# Editing a nanobody against a Cytophagales transposase

The target is a transposase family protein from Cytophagales, possibly just one domain of it. The binder is a 112-residue nanobody, and the site it faces is mostly helical.

Target sequence: MEISSYFETIADFRVQGRCLHALDDILALVLLGILADNDDFVEIVDFGQDNLAALRADFGLKLANGIPSVDTLERVFKHLNINSLQSCYNRLLTDL

Starting nanobody: EVQLVESGGGLVQAGGSLRLSCVASGIGANLNVAAWYRQPPGNERDWVATIVKDAGLYADSVKGRFTVSRDNAKNTLYLQMNSLEPEDTATYYCWDKIRRIWGQGTLVTVSS

Structure prediction before any mutation:
Amino acid sequence: MEISSYFETIADFRVQGRCLHALDDILALVLLGILADNDDFVEIVDFGQDNLAALRADFGLKLANGIPSVDTLERVFKHLNINSLQSCYNRLLTDL
Amino acid sequence: EVQLVESGGGLVQAGGSLRLSCVASGIGANLNVAAWYRQPPGNERDWVATIVKDAGLYADSVKGRFTVSRDNAKNTLYLQMNSLEPEDTATYYCWDKIRRIWGQGTLVTVSS
């Protein structure tokens, strides 16, 4: 399943070459975590760790360096444009 | 408007199996992103499983025992429940994650 392309319009604010986790993986992980009834980043990280193999095999996430930390999720989502993110999630969910 | 109707609930002995169905109807109806929830007697509604297209995500309490699937041609979501335990006793609800619509529920009772 190819969901990462839905996030191509979201600019990555981070310093390239120092990012352990691809932005599209982060955004897809959080969406899938929410769909699996997780309410905060602590739960989403736990969800990701418990489901790493399925996320890679069934949902096509790379996650080359495993699951991001809670701090990484908090930092990324603090700097994202909320309206742009909601638009991408809504478009992905409508197309599914 | 979209409607969801669950079926397949009933009384089953511990260790047994049941398959629940949720049929979606109405203009634009599909179950591409949908979930099963359950409400044990006297308790809150708990998440059981979510399907995203053809891949499932599961609550820890049901992993390895329950399988969510769908038949696109019939607009039907399934929950295959194996190795049932008395703790699985609940009313099971289908939830369309996109349209935010609940079904009416189907009761599953697991006796020891």

The site includes the target's helical Leu32, Leu35, Ala36, Phe47, Asn51, Phe59 and Leu93, with Met1, Asp37 and Leu96 in loops. Numbering runs sequentially along each chain, not by an antibody scheme.

Nothing here is measured in a lab: structures and outcomes alike are computed. Each step edits the nanobody and is compared with the best design so far, called the reference.

## Val52→Ala

Val52, in CDR2, rests against the target's Met1, Phe59 and Leu96. Is Val52→Ala a neutral change for binding?

No, it is predicted to be detrimental, and valine stays. Alanine only grazes the target, and the binder's Asn32 and Lys97 lose their hydrogen bonds to the target backbone. Valine's two extra methyl groups probably fill space between the hydrophobic side chains.

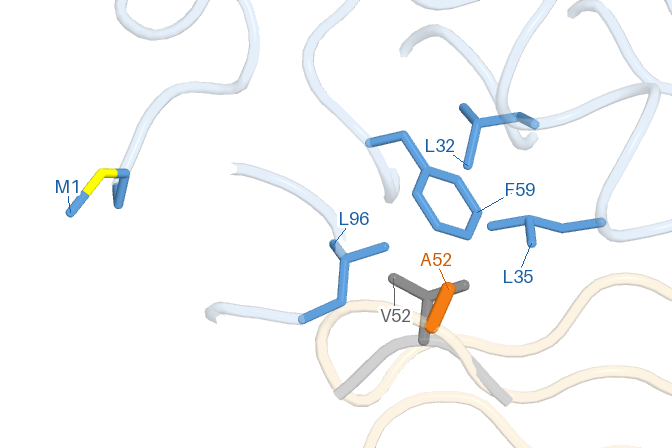
Val52→Ala, with the old side chain gray, the new one orange and the target's Met1, Leu32, Leu35, Phe59 and Leu96 blue. Here and below, any dashes link polar atoms that lie close in one sampled model; the text goes by what most predictions agree on, which may be fewer bonds.

## Val33→Trp

Val33, in CDR1, touches the target's Leu35 and Leu96. What verdict would you give Val33→Trp?

Very unfavourable: predicted binding falls sharply, and the edit is dropped. No reliable bound arrangement emerges, so there are no new contacts to read. The indole may simply be too large for this space.

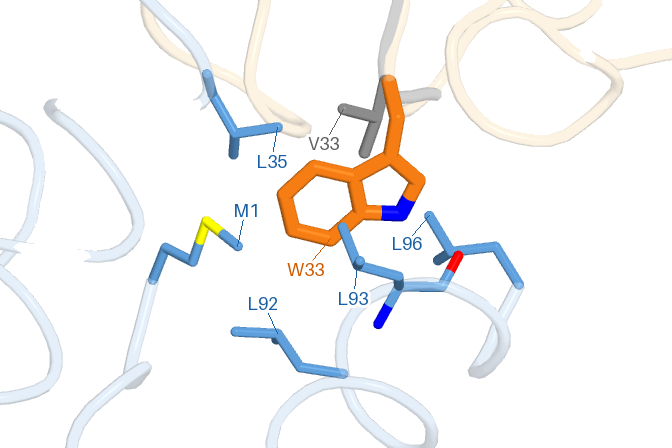
Val33→Trp near the target's Leu35, Leu93 and Leu96.

## Lys53→Phe

Lys53, in CDR2, lies along the target's Met1 and Leu96. Should Lys53→Phe be avoided?

Yes, predicted binding drops steeply, so lysine remains. The binder's placement becomes uncertain. Hydrophobic neighbours do not guarantee room for a ring, and this position may need a flexible chain with a polar tip.

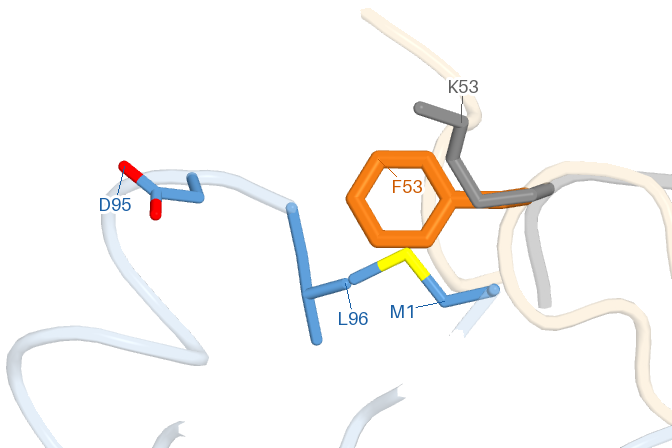
Lys53→Phe beside the target's Met1, Asp95 and Leu96.

## Thr50→Met

Thr50, in CDR2, touches the target's Leu35 and hydrogen-bonds to its backbone. If the binder carried Thr50→Met, would binding get stronger?

Yes, it is predicted to, and this design becomes the reference. Methionine gives up the hydrogen bond but contacts both Leu35 and Ala36 on the target. The binder's Leu57 and Tyr58 now engage the target's Asn51, while its Lys63 lets go of that residue. A longer nonpolar chain seems to suit this patch better than a hydroxyl.

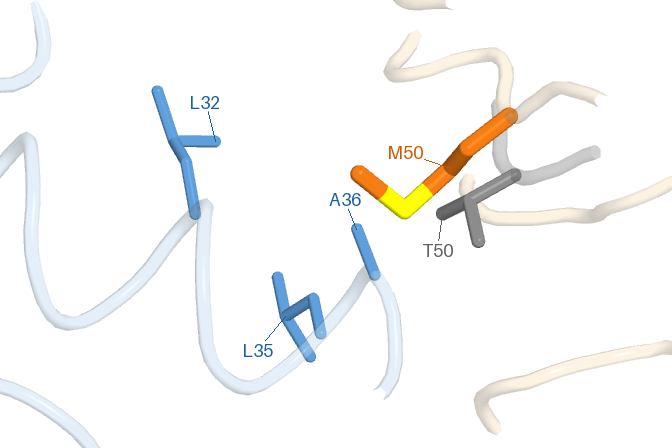
Thr50→Met with the target's Leu32, Leu35 and Ala36.

## Asn32→Thr + Gly56→Asp + Tyr58→Asp

In CDR1, Asn32 touches the target's Leu96 and hydrogen-bonds to its backbone. In CDR2, Gly56 skims the target's Ala54 and Phe59, and Tyr58's backbone bonds to the target's Asn51. Are the three edits together neutral?

No, they are predicted to be very detrimental, and none is kept. Thr32 still touches the target's Leu96 but loses the hydrogen bond, while both new aspartates keep their predecessors' contacts. The lost bond or the added negative charge near an acidic stretch of the target could be responsible; this step cannot separate them.

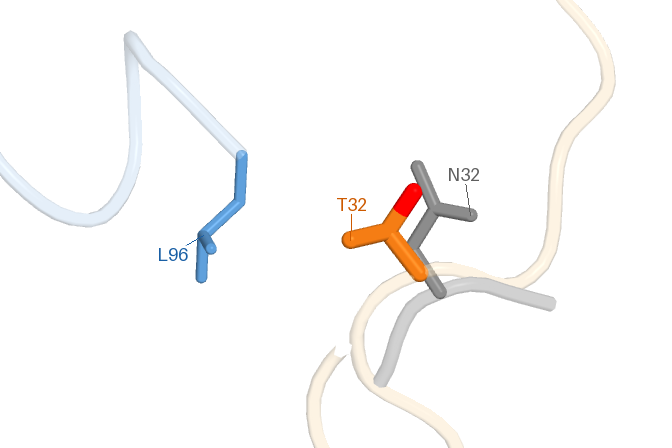
Asn32→Thr next to the target's Leu96.

## Ala55→Arg + Leu57→Lys + Ile98→Leu

In CDR2, Ala55 meets the target's Asp58 and Phe59, and Leu57 sits among the target's Leu32, Phe47, Asn51 and Phe59. Ile98, in CDR3, just brushes the target's Leu93. What is your verdict on this trio?

Strongly unfavourable in the prediction, so the reference stands. No trustworthy complex forms. Burying lysine's charge in a largely hydrophobic pocket is a plausible cause, though either other edit may contribute.

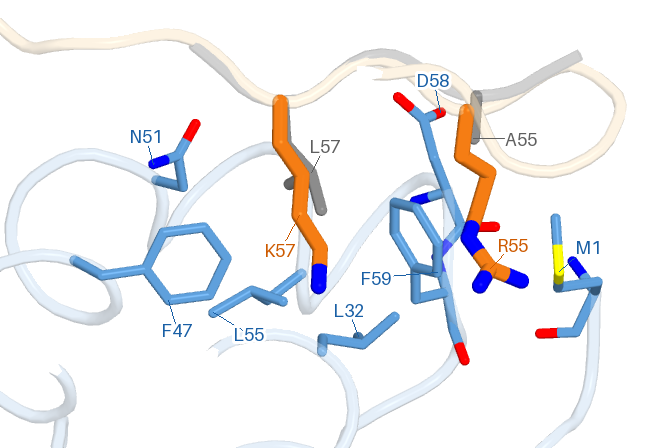
Leu57→Lys + Ala55→Arg laid onto the reference's pose, near the target's Leu32, Phe47, Asn51, Asp58 and Phe59.

## Leu57→Phe

Leu57's pocket includes two aromatic rings, the target's Phe47 and Phe59. Should Leu57→Phe be avoided?

Yes, the expected binding is far weaker, and leucine stays. The binder finds no dependable position. Phenylalanine is hydrophobic too, so the likely problem is shape: a broad, flat ring replacing a compact branch.

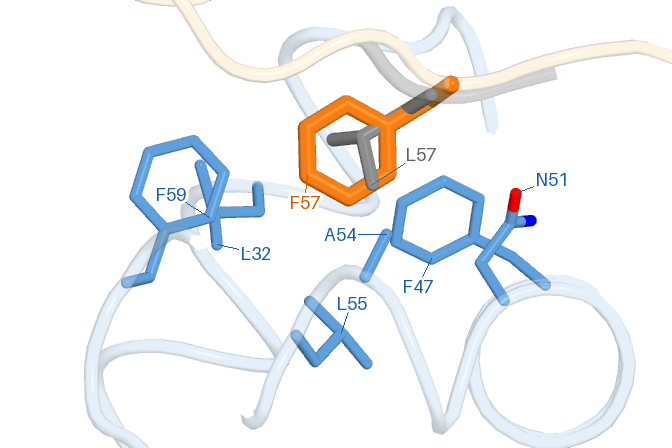
Leu57→Phe among the target's Leu32, Phe47, Asn51, Leu55 and Phe59.

## Val33→Tyr + Gly56→Ser + Leu57→Trp

Val33 now touches the target's Leu96, Gly56 lies at the edge of the target's Ala54 and Phe59, and Leu57 fills its pocket. Would these three edits strengthen binding?

No, it is predicted to weaken greatly, and all are discarded. The bound arrangement is again unresolved. No single edit can be blamed, but rings at binder positions 33 and 57 have each fared badly alone, which suggests crowding.

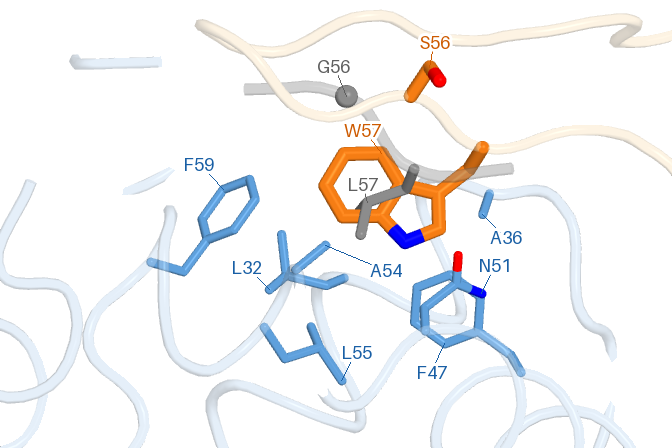
Leu57→Trp + Gly56→Ser with the target's Leu32, Phe47, Asn51, Ala54 and Phe59.

## Lys97→Glu

Lys97, in CDR3, touches the target's Leu35, hydrogen-bonds to its backbone and forms a salt bridge with the target's Asp37. Is Lys97→Glu neutral?

No, it is predicted to be beneficial, and it joins the reference. Glutamate keeps only the side-chain contact with Leu35. The binder's framework Trp47 gains a contact with the target's Asp37, while its Tyr37 loses a hydrogen bond there. These contacts do not explain the gain, and they caution against assuming that a modelled salt bridge is essential.

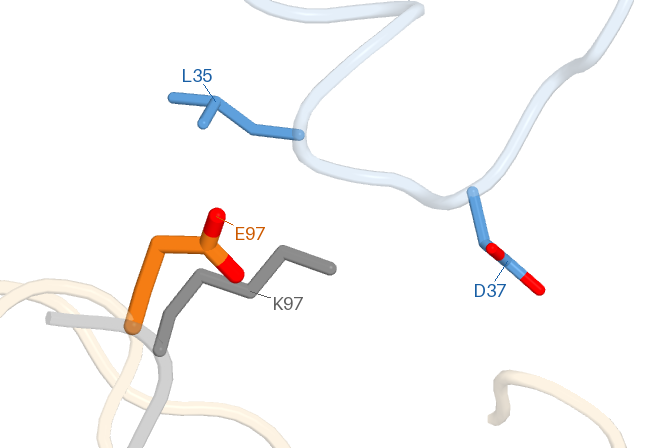
Lys97→Glu beside the target's Leu35 and Asp37.

## Asn30→Arg + Val33→Pro + Lys53→Arg

Asn30, in CDR1, has no lasting contact with the target. Val33 touches the target's Leu96, and Lys53 lies along its Met1 and Leu96. What verdict would you give these edits?

Favourable: predicted binding goes up, and all three enter the reference. Arg30 hydrogen-bonds to the backbone of the target's Leu96, and Pro33 touches its Leu93 and Leu96. Arg53 keeps lysine's contacts and adds a bond to the backbone of the target's Asp95. The binder's Leu57 also picks up the target's Leu55.

Long hydrogen-bond donors and a compact ring plausibly grip the end of the target chain better, but the credit belongs to the set.

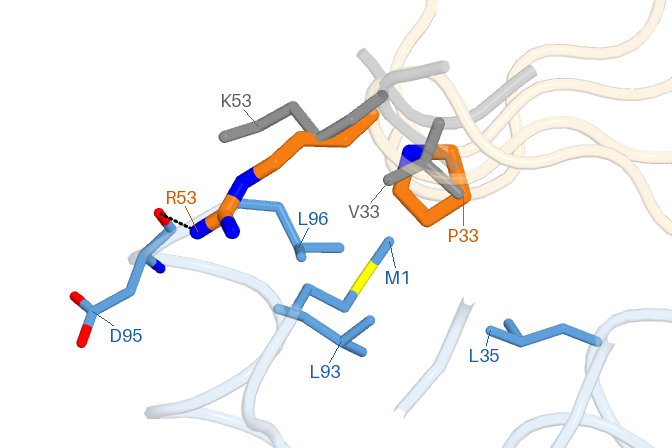
Lys53→Arg + Val33→Pro with the target's Met1, Leu35, Leu93, Asp95 and Leu96.

## Leu57→Tyr

Leu57 now contacts the target's Leu32, Phe47, Asn51, Leu55 and Phe59. Should Leu57→Tyr be avoided?

Yes, predicted binding falls a long way, and the edit is set aside. Tyrosine hydrogen-bonds to the target's Asp58 but loses its Leu32. The whole binder shifts, and its Arg53 loses the bond to the target's Asp95. One new hydrogen bond apparently cannot pay for a poor fit.

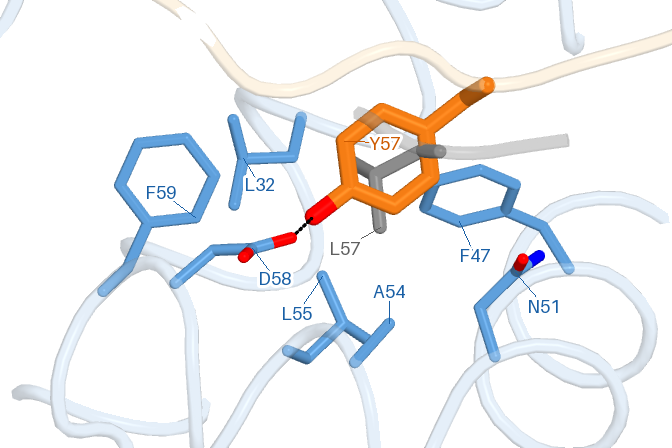
Leu57→Tyr among the target's Leu32, Phe47, Asn51, Leu55, Asp58 and Phe59.

## Leu57→Pro

Leu57 reaches into the pocket between the target's Phe47 and Phe59. If the binder carried Leu57→Pro, would binding get stronger?

No, it is expected to be much weaker, so leucine is retained. No convincing complex appears. Proline probably leaves the pocket underfilled and may distort the CDR2 backbone.

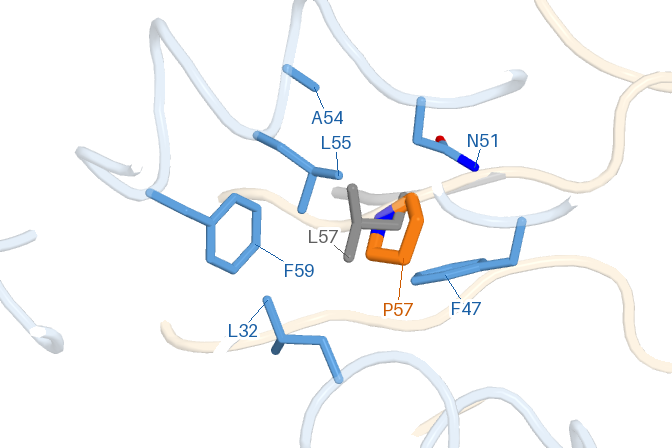
Leu57→Pro laid onto the reference's pose, with the target's Leu32, Phe47, Asn51, Leu55 and Phe59.

## Ala55→Gly

Ala55 rests its methyl group on the target's Phe59. Is Ala55→Gly neutral?

No, the prediction is detrimental, and alanine stays. Glycine hardly reaches the target's Asp58 and Phe59, and the binder's Arg30, Trp47 and Val52 each lose a contact. The methyl probably both covers the ring and steadies the loop.

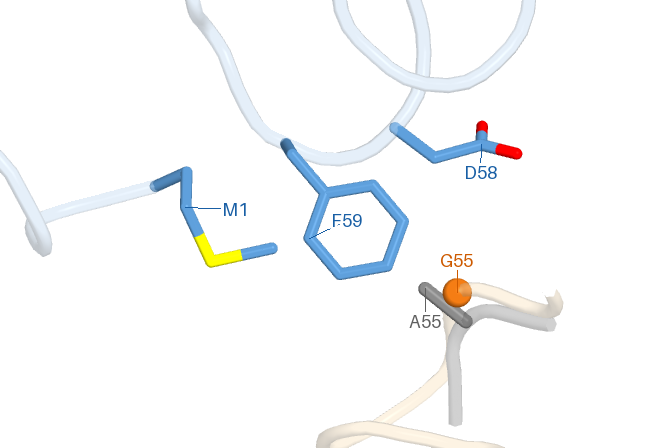
Ala55→Gly near the target's Met1, Asp58 and Phe59.

## Leu57→Gln

Leu57's neighbours on the target are leucines and phenylalanines, plus the polar Asn51. What verdict would you give Leu57→Gln?

Very unfavourable: computed binding drops sharply, and the reference is unchanged. The binder cannot be placed with confidence. Glutamine is close to leucine in size, so the likely cost is burying a polar amide.

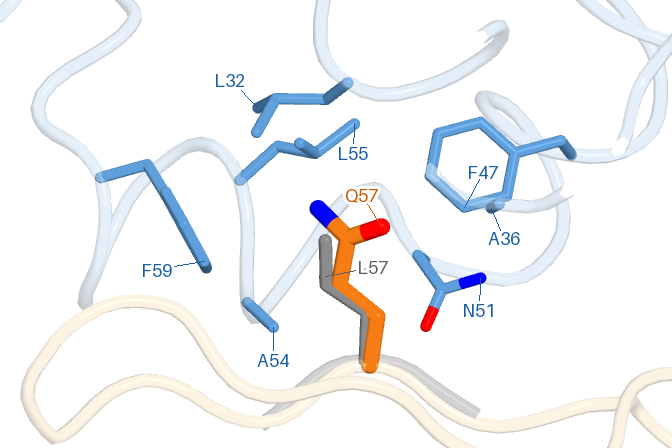
Leu57→Gln laid onto the reference's pose, with the target's Leu32, Phe47, Asn51, Leu55 and Phe59.

## Gly56→Glu + Leu57→Asp + Tyr58→Met

Gly56 skims the target's Ala54 and Phe59, Leu57 occupies its pocket, and Tyr58's backbone bonds to the target's Asn51. Should this combination be avoided?

Yes, predicted binding is far poorer, and nothing carries forward. No reliable arrangement is found. A carboxylate in the hydrophobic pocket is the natural suspect, although these edits are only tested together.

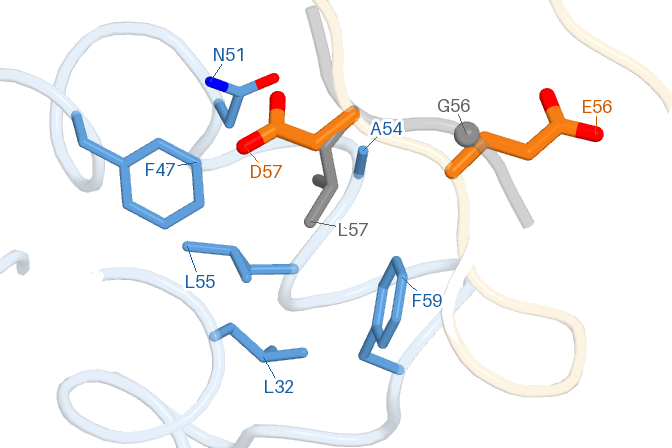
Leu57→Asp + Gly56→Glu laid onto the reference's pose, with the target's Leu32, Phe47, Asn51, Ala54 and Phe59.

## Glu97→Arg

Glu97 touches the target's Leu35. Would Glu97→Arg strengthen binding?

No, it is predicted to weaken, so glutamate stays. Arginine makes the same contact and no salt bridge with the target's Asp37. Glutamate thus outperforms both positive residues here, which suggests a charge preference that the contacts leave unexplained.

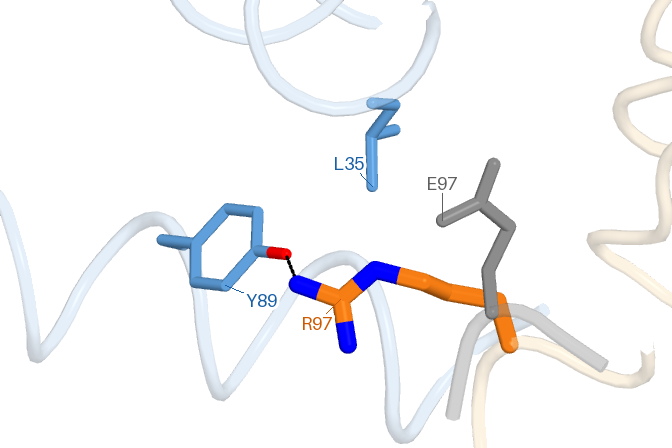
Glu97→Arg with the target's Leu35 and Tyr89.

## What this target wants from a binder

The best design carries Asn30→Arg + Val33→Pro + Thr50→Met + Lys53→Arg + Lys97→Glu. Its modelled interface is confident, and its predicted binding is far better than the starting nanobody's.

Final nanobody: EVQLVESGGGLVQAGGSLRLSCVASGIGARLNPAAWYRQPPGNERDWVAMIVRDAGLYADSVKGRFTVSRDNAKNTLYLQMNSLEPEDTATYYCWDEIRRIWGQGTLVTVSS

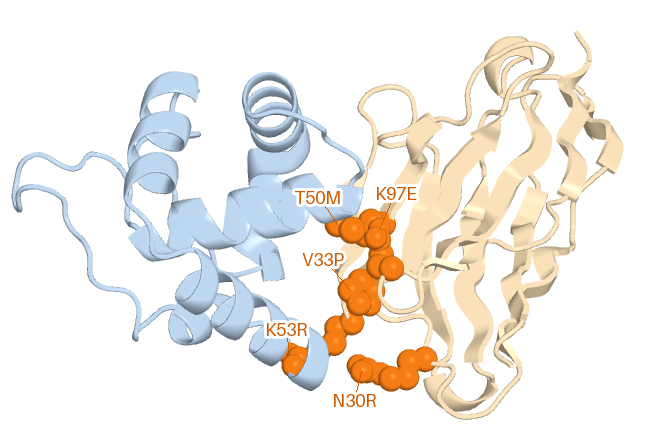
The final complex, with the target pale blue, the binder pale orange and side chains that differ from the start as orange spheres.

The predictions favor closely fitted nonpolar side chains in CDR2. The binder's Leu57 fills the pocket formed by the target's Leu32, Phe47, Asn51, Leu55 and Phe59, and every replacement tried fares far worse. The binder's Val52 and Ala55 cover the target's Phe59, and its Met50 covers the target's Leu35.

Around the target's Leu93, Asp95 and Leu96, the predictions favor Arg30, Pro33 and Arg53 as a set, with the arginines and the original Asn32 hydrogen-bonding to the target backbone. At binder position 97, they prefer glutamate to lysine or arginine.

They argue against aromatic rings at binder positions 33, 53 and 57, against proline or polar groups at 57, and against trimming the side chains at 52 and 55.